# Nanobody substitutions against a Streptococcus CheW-like domain

A serine in one of the target's loops lay where the first two CDRs of the starting nanobody (VHH) met, and it touched both. The target was a CheW-like domain-containing protein from Streptococcus. All structures here were predicted, and the binding outcomes were computed from their interfaces, not measured.

Target: MALNIVVDIPATIGSIFKFKEFRNKKKFNSDEIVGTSIVVFDSLGNEHIVVIDKLAEKLSVLNTLKVFDDVEFQDLQGKVYGTSREDSTSVQLRLALTADNIRKVD

Starting binder: QVQLQESGGGLVQAGGSLRLSCKASGITLSNYVITWYRQAPGKERELVALIFLGDTTKTVDSVKGRFTISRDNVQNTVYLEMNNLKPEDTAVYYCNARKAYSPEDYWGQGTQVTVSS

Co-folded model of the target and the binder:
Amino acid sequence: MALNIVVDIPATIGSIFKFKEFRNKKKFNSDEIVGTSIVVFDSLGNEHIVVIDKLAEKLSVLNTLKVFDDVEFQDLQGKVYGTSREDSTSVQLRLALTADNIRKVD
Amino acid sequence: QVQLQESGGGLVQAGGSLRLSCKASGITLSNYVITWYRQAPGKERELVALIFLGDTTKTVDSVKGRFTISRDNVQNTVYLEMNNLKPEDTAVYYCNARKAYSPEDYWGQGTQVTVSS
């Protein structure tokens, strides 16, 4: 039986985040820039990386953001998947976050 | 009605210390990310320190090692302990409370801190 996991992202990590920084996202094993990774803190102070498939120059708000500004994401989604090592009996759950856009709150 | 009230500001000589308080009514501060901001005349408001729901704290580099943010959930109060104060710390200090699930926030009226050289 396959189990489909639906993640309620606002209930899991909230919907308002503190901005930390952004980085270019490179295509695997390449210098090609394919998007932007946004590093944020949730309300408990845990870090998350949110990937947006747009170049940083297309995300104009990034020019105005300061560290710890409040931000929201458009269409924030999360995918849970497990990873395990070949010699391990445990599975580690990870949360992959994506969004369509980012904006500054107030 | 929600109210945040800052207190503990005043005039102090350089090298001195102050402890600011942000006391809340109408909300429980432990459910909010609490941030201290400051604004000097003619300057943009800037973040100084914040405390997350799980008591993780962050401070900006210009005050790191000198300022400490903490929370007393029994008193429903957040503190900013300021040591080794410098003239550039002169500003009105505000506390802000924001919930994880809402863009709504609350502000206090501010308390003046003046550091003389």

Numbering is sequential along each chain and follows no antibody scheme. That serine, target S43, belonged to a turn spanning F41 to G45. The site also included the stretch from P10 to K18 and a strand carrying F68 and D70. Each trial altered the binder and was compared with the baseline, the best design up to that point.

## Trial 1: F52N, G54D and P103V

In CDR2, F52 lay against target K18 and the whole F41–G45 turn, while G54 grazed target L44. P103 in CDR3 brushed target I16, V105 and D106. The predicted effect of substituting all three was strongly negative, and the variant could not be placed reliably. Losing the broad aromatic surface of F52 was a plausible cause, though no substitution was isolated.

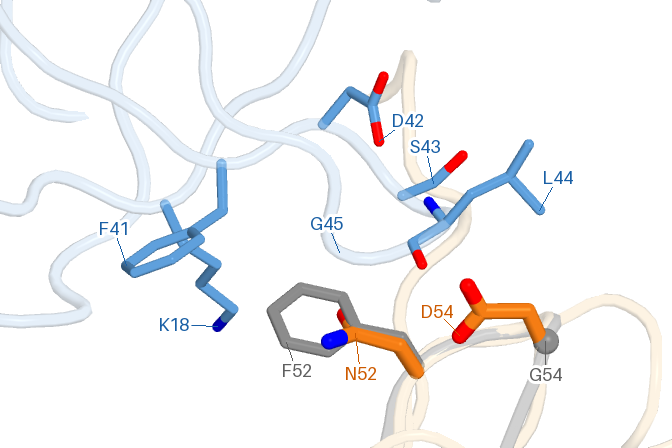
F52N and G54D, overlaid on the earlier pose near target K18 and F41–G45, with old side chains gray, new ones orange and target residues blue. Throughout, dashed lines are the polar contacts of just the one model drawn; the text follows the consensus of the predictions, so the two can differ.

## Trial 2: R98P

R98 in CDR3 rested against target I16 and formed a salt bridge with target D70. Proline here was predicted to be severely damaging, leaving the binding mode uncertain. It removed the positive charge and the long side chain, and its ring may also have distorted the base of the loop.

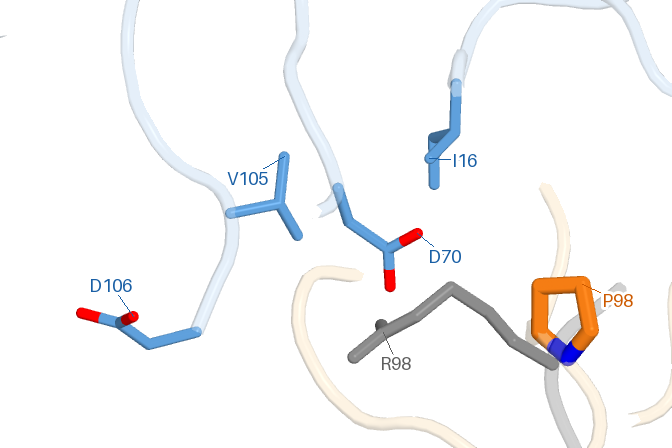
R98P with target I16, D70, V105 and D106.

## Trial 3: G54S

G54 in CDR2 had only a glancing contact with target L44. Serine was predicted to strengthen binding, and G54S entered the baseline. The new residue sat against L44 and hydrogen-bonded to its backbone. A small hydroxyl side chain probably suited this spot because it could reach an exposed peptide group without crowding the turn.

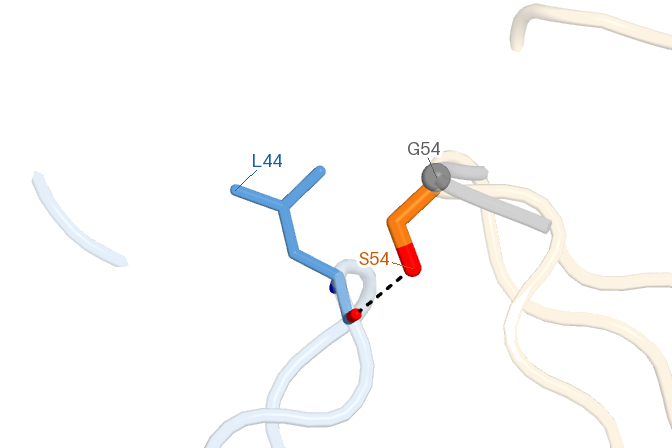
G54S beside target L44.

## Trial 4: V33I, L50S and F52T

V33 in CDR1 touched target S43, L50 in CDR2 met target F68, and F52 covered target K18 and the turn. This variant ranked far lower and yielded no dependable complex. Two large hydrophobic residues had become small and polar, which likely stripped away much of the CDR2 binding surface.

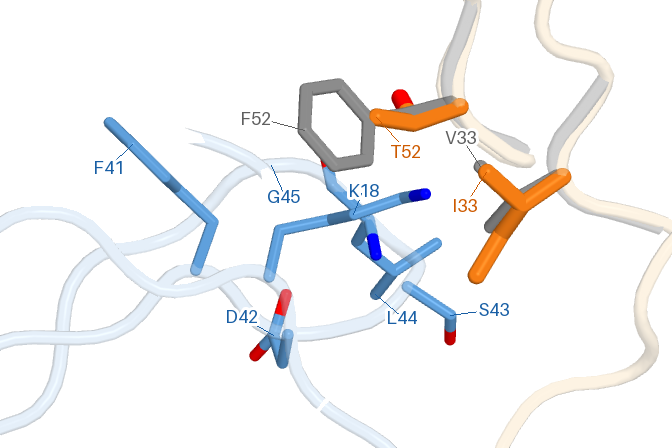
F52T and V33I, overlaid on the earlier pose near target K18 and F41–G45.

## Trial 5: F52Y

This substitution added just a hydroxyl to F52, the ring lying on target K18 and F41–G45. Predicted affinity was much lower. Tyrosine touched the same residues, so the contacts did not explain the drop. One possibility was that the hydroxyl became buried without a good hydrogen-bond partner.

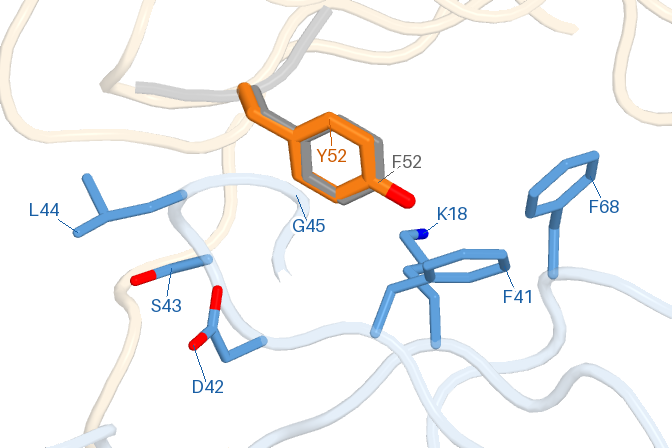
F52Y among target K18, F41–G45 and F68.

## Trial 6: S54G, A100G and S102D

S54 held the hydrogen bond to target L44. In CDR3, A100 made backbone hydrogen bonds with target S15 and I16, and S102 skimmed the same pair. The combination was predicted to weaken binding.

G100 kept the backbone pairing, D102 only brushed I16, and binder L53 gained contact with L44. G54, however, lost the hydrogen bond. Undoing the gain from trial 3 was the simplest explanation, although the other substitutions could have contributed.

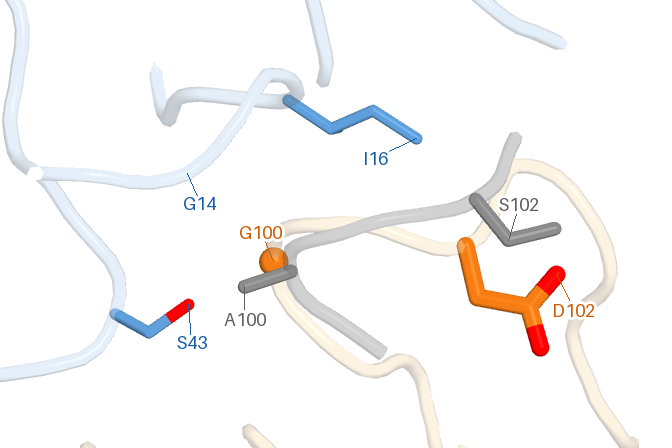
A100G and S102D near target G14, I16 and S43.

## Trial 7: F52Y, R98Y and P103R

F52 covered the target turn, R98 paired with target D70, and P103 leaned on target I16. Together the substitutions were predicted to be highly damaging, and no trustworthy pose emerged. F52Y had already carried a large predicted cost alone, and removing the salt bridge may have compounded it.

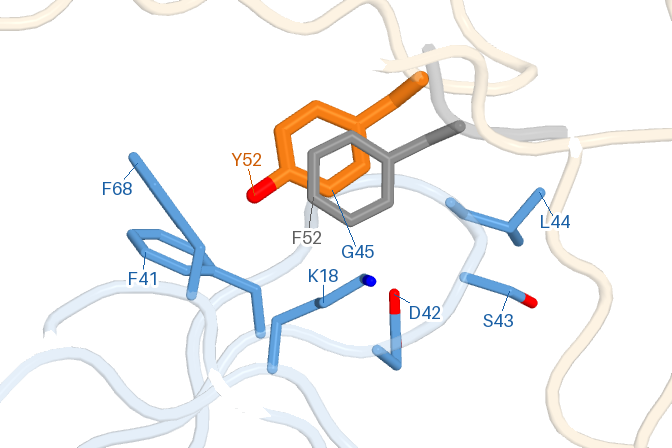
F52Y with target K18, F41–G45 and F68.

## Trial 8: V33I

V33 in CDR1 sat against target S43. Isoleucine was predicted to be tolerated, ranking about level with the baseline, which kept valine. I33 touched the same serine, so its extra carbon apparently found nothing useful to do. This also made V33I an unlikely main cause of the drop in trial 4.

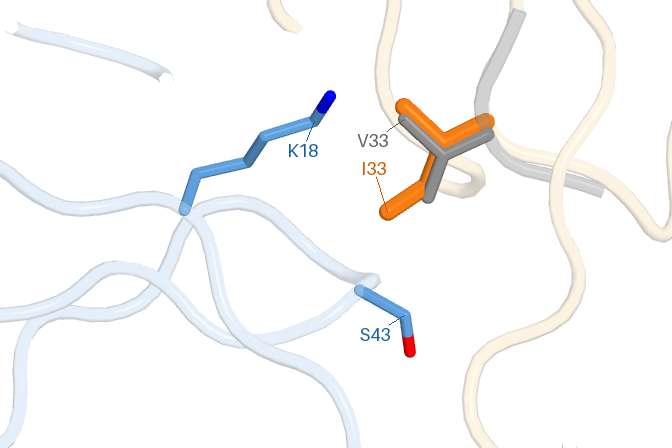
V33I near target K18 and S43.

## Trial 9: T56M, A100R and Y101F

T56 in CDR2 grazed target L44. A100 paired with the backbone of target S15 and I16, and Y101 lay on target P10 and G14. The predicted effect was positive, and all three substitutions were carried forward.

M56 reached target G45. R100 kept the backbone bond to S15, lost the one to I16 and hydrogen-bonded to target S43. F101 stayed on P10 and G14 and added a hydrogen bond from its backbone to S15, while binder L53 gained contact with L44. Better nonpolar packing and the new bonds could each have helped, but their shares were unresolved.

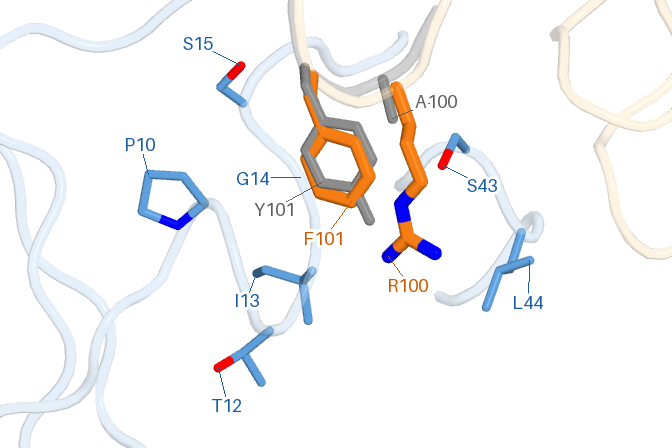
A100R and Y101F with target P10, T12–S15, S43 and L44.

## Trial 10: R98Y, F101T and S102N

All three sites were in CDR3: R98 bridged to target D70, F101 covered target P10 and G14, and S102 lightly touched target S15 and I16. Predicted affinity fell sharply.

Y98 and T101 made only faint contacts, and N102 made no lasting one. Binder R100 traded its bond to target S43 for one to the backbone of target A11, and F52 left target K18. Losing the salt bridge and the ring at 101 together probably loosened the loop's hold.

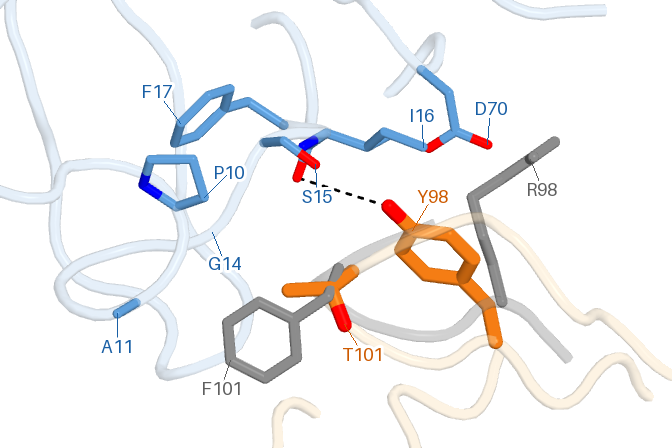
R98Y and F101T near target P10, A11, G14–F17 and D70.

## Trial 11: L53F, S54P and R98N

L53 in CDR2 paired with the backbone of target S43 and touched both S43 and L44. S54 bonded to L44, and R98 to target D70. The variant ranked far below the baseline, with no reliable placement on the target. Proline lacked serine's hydrogen-bond donors and asparagine could not form a salt bridge, so CDR2 and CDR3 may both have been compromised.

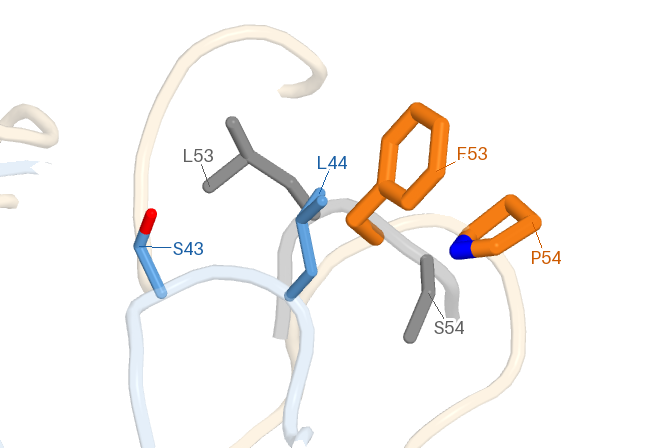
L53F and S54P, overlaid on the earlier pose beside target S43 and L44.

## Trial 12: V33H, T35E and R100N

In CDR1, V33 touched target S43 and T35 hydrogen-bonded to target K18. R100 bonded to target S15 and S43. These substitutions were predicted to weaken binding.

E35 formed a salt bridge with K18 but also came close to the like charge of target D70. H33 made only slight contacts, and N100 touched S43 and bonded to the backbone of target I13. Binder L50 and F52 lost K18, and framework E44 lost its salt bridge with target K66. Repulsion and disturbed packing may have outweighed the new ion pair.

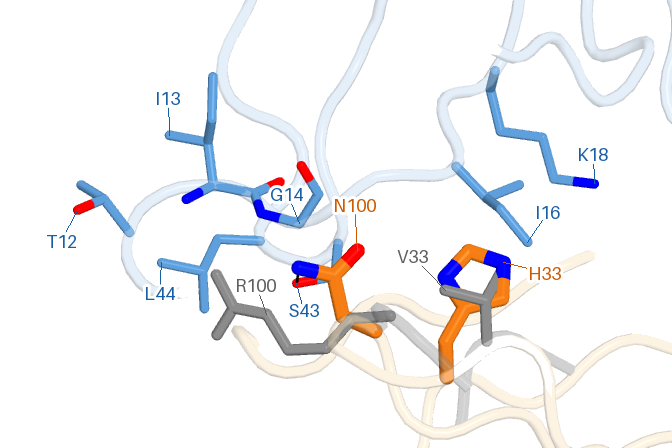
R100N and V33H near target T12–G14, I16, K18, S43 and L44.

## Trial 13: F52Y

F52, still lying on target K18 and F41–G45, was changed to tyrosine on the newer baseline. The predicted effect was strongly negative, as in trial 5. Y52 lacked the contacts with K18 and D42, and binder K58 lost target F41, although R100 gained packing against target S43. The two single substitutions suggested that this site accommodated the hydroxyl poorly.

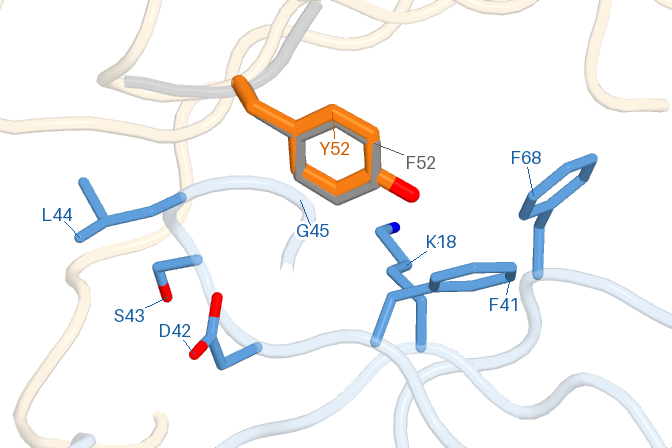
F52Y beside target K18, F41–G45 and F68.

## Trial 14: V33W

Tryptophan replaced V33, whose contact was with target S43. Predicted affinity was lower. W33 spread across target I16, F17, K18, D42 and S43, but binder F52 lost K18 and L53 lost target L44. The large ring probably won its contacts by displacing CDR2, whereas the smaller isoleucine had fitted.

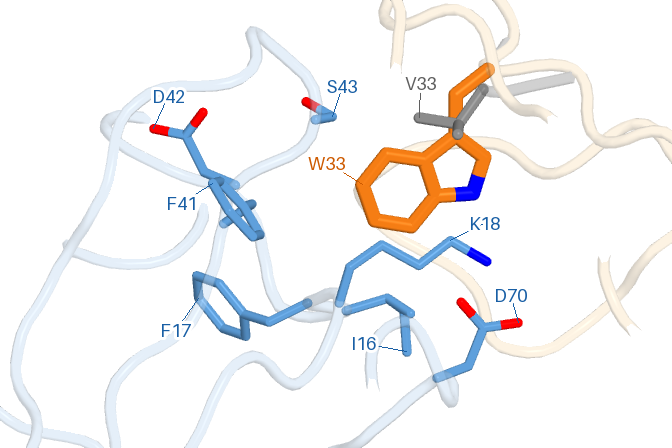
V33W among target I16–K18, F41–S43 and D70.

## Trial 15: L53R and R100G

L53 lay along target S43 and L44, with a backbone bond to S43. R100 also bonded to S43, and to the backbone of target S15. The pair was predicted to be advantageous, and both joined the baseline.

R53 retained leucine's contacts and added a hydrogen bond to S43. G100 paired with the backbones of both S15 and I16. Binder F101 gained target I13, while P103 lost I16. CDR2 seemed to take over the bond to S43, letting CDR3 settle along the target backbone, but neither substitution was tested alone.

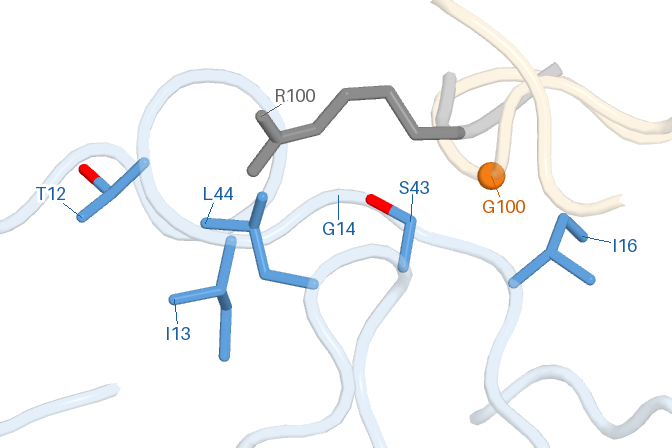
R100G near target T12–G14, I16, S43 and L44.

## Trial 16: F52W and S54A

F52 rested on target F41 and S43–G45, and S54 hydrogen-bonded to target L44. The variant ranked much lower, and its position on the target was unresolved. Tryptophan may have been too large for a site that also disfavored tyrosine, and alanine removed the serine hydroxyl.

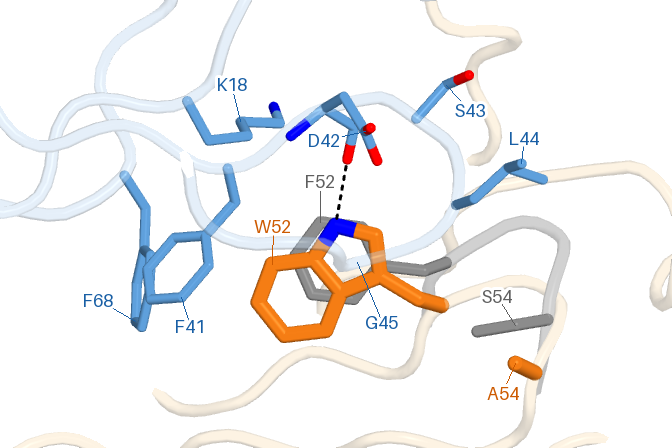
F52W and S54A with target K18, F41–G45 and F68.

## Trial 17: V33T and F101G

V33 touched target S43, while F101 covered target P10, A11, I13 and G14. The substitutions were predicted to be damaging. T33 hydrogen-bonded to the backbone of S43, and G101 took over the backbone pairing with target S15 and I16 from G100. Those bonds apparently did not make up for the missing aromatic packing.

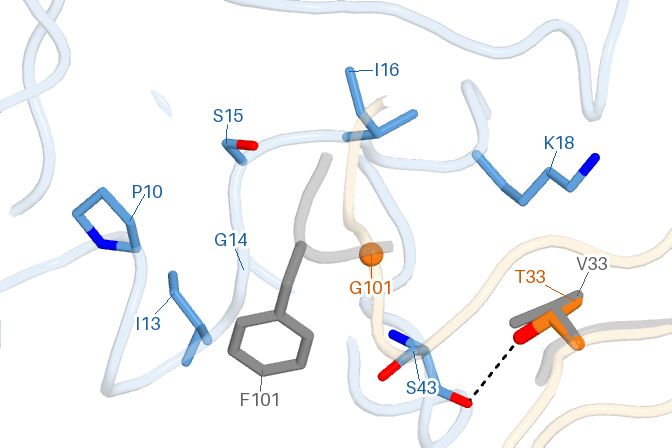
F101G and V33T near target P10, I13–I16, K18 and S43.

## The resulting design

The best design came from trial 15 and differed from the start by L53R, G54S, T56M, A100G and Y101F. It ranked far higher than the starting nanobody, with a confidently predicted interface.

Final binder: QVQLQESGGGLVQAGGSLRLSCKASGITLSNYVITWYRQAPGKERELVALIFRSDMTKTVDSVKGRFTISRDNVQNTVYLEMNNLKPEDTAVYYCNARKGFSPEDYWGQGTQVTVSS

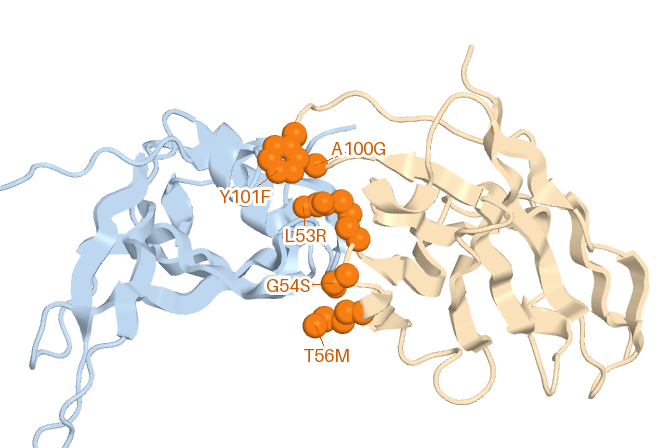
The whole final complex, with the target pale blue, the binder pale orange and side chains that differ from the start as orange spheres.

## What the target wanted from a binder

At the target's F41–G45 turn, the predictions favored phenylalanine at binder position 52, with even tyrosine strongly disfavored. Beside it they favored hydrogen bonds to the turn: serine at 54 for target L44 and, on evidence from a paired substitution, arginine at 53 for target S43. Position 33 suited a modest aliphatic residue, valine or isoleucine. Binder L47, L50 and K58 covered target F68 and M56 touched target G45, but none was tested alone.

In CDR3, the predictions favored keeping R98 opposite target D70, since every variant without it ranked far lower. The best design also had glycine at 100 against the backbone of target S15 and I16, and phenylalanine at 101 over target P10–G14, both introduced alongside other substitutions.

The predictions argued against replacing F52 or R98, putting a bulky ring at 33 and, less certainly, shrinking residue 101 or placing an acid near target D70. New contacts tended to be unrewarded when they came at the expense of existing packing.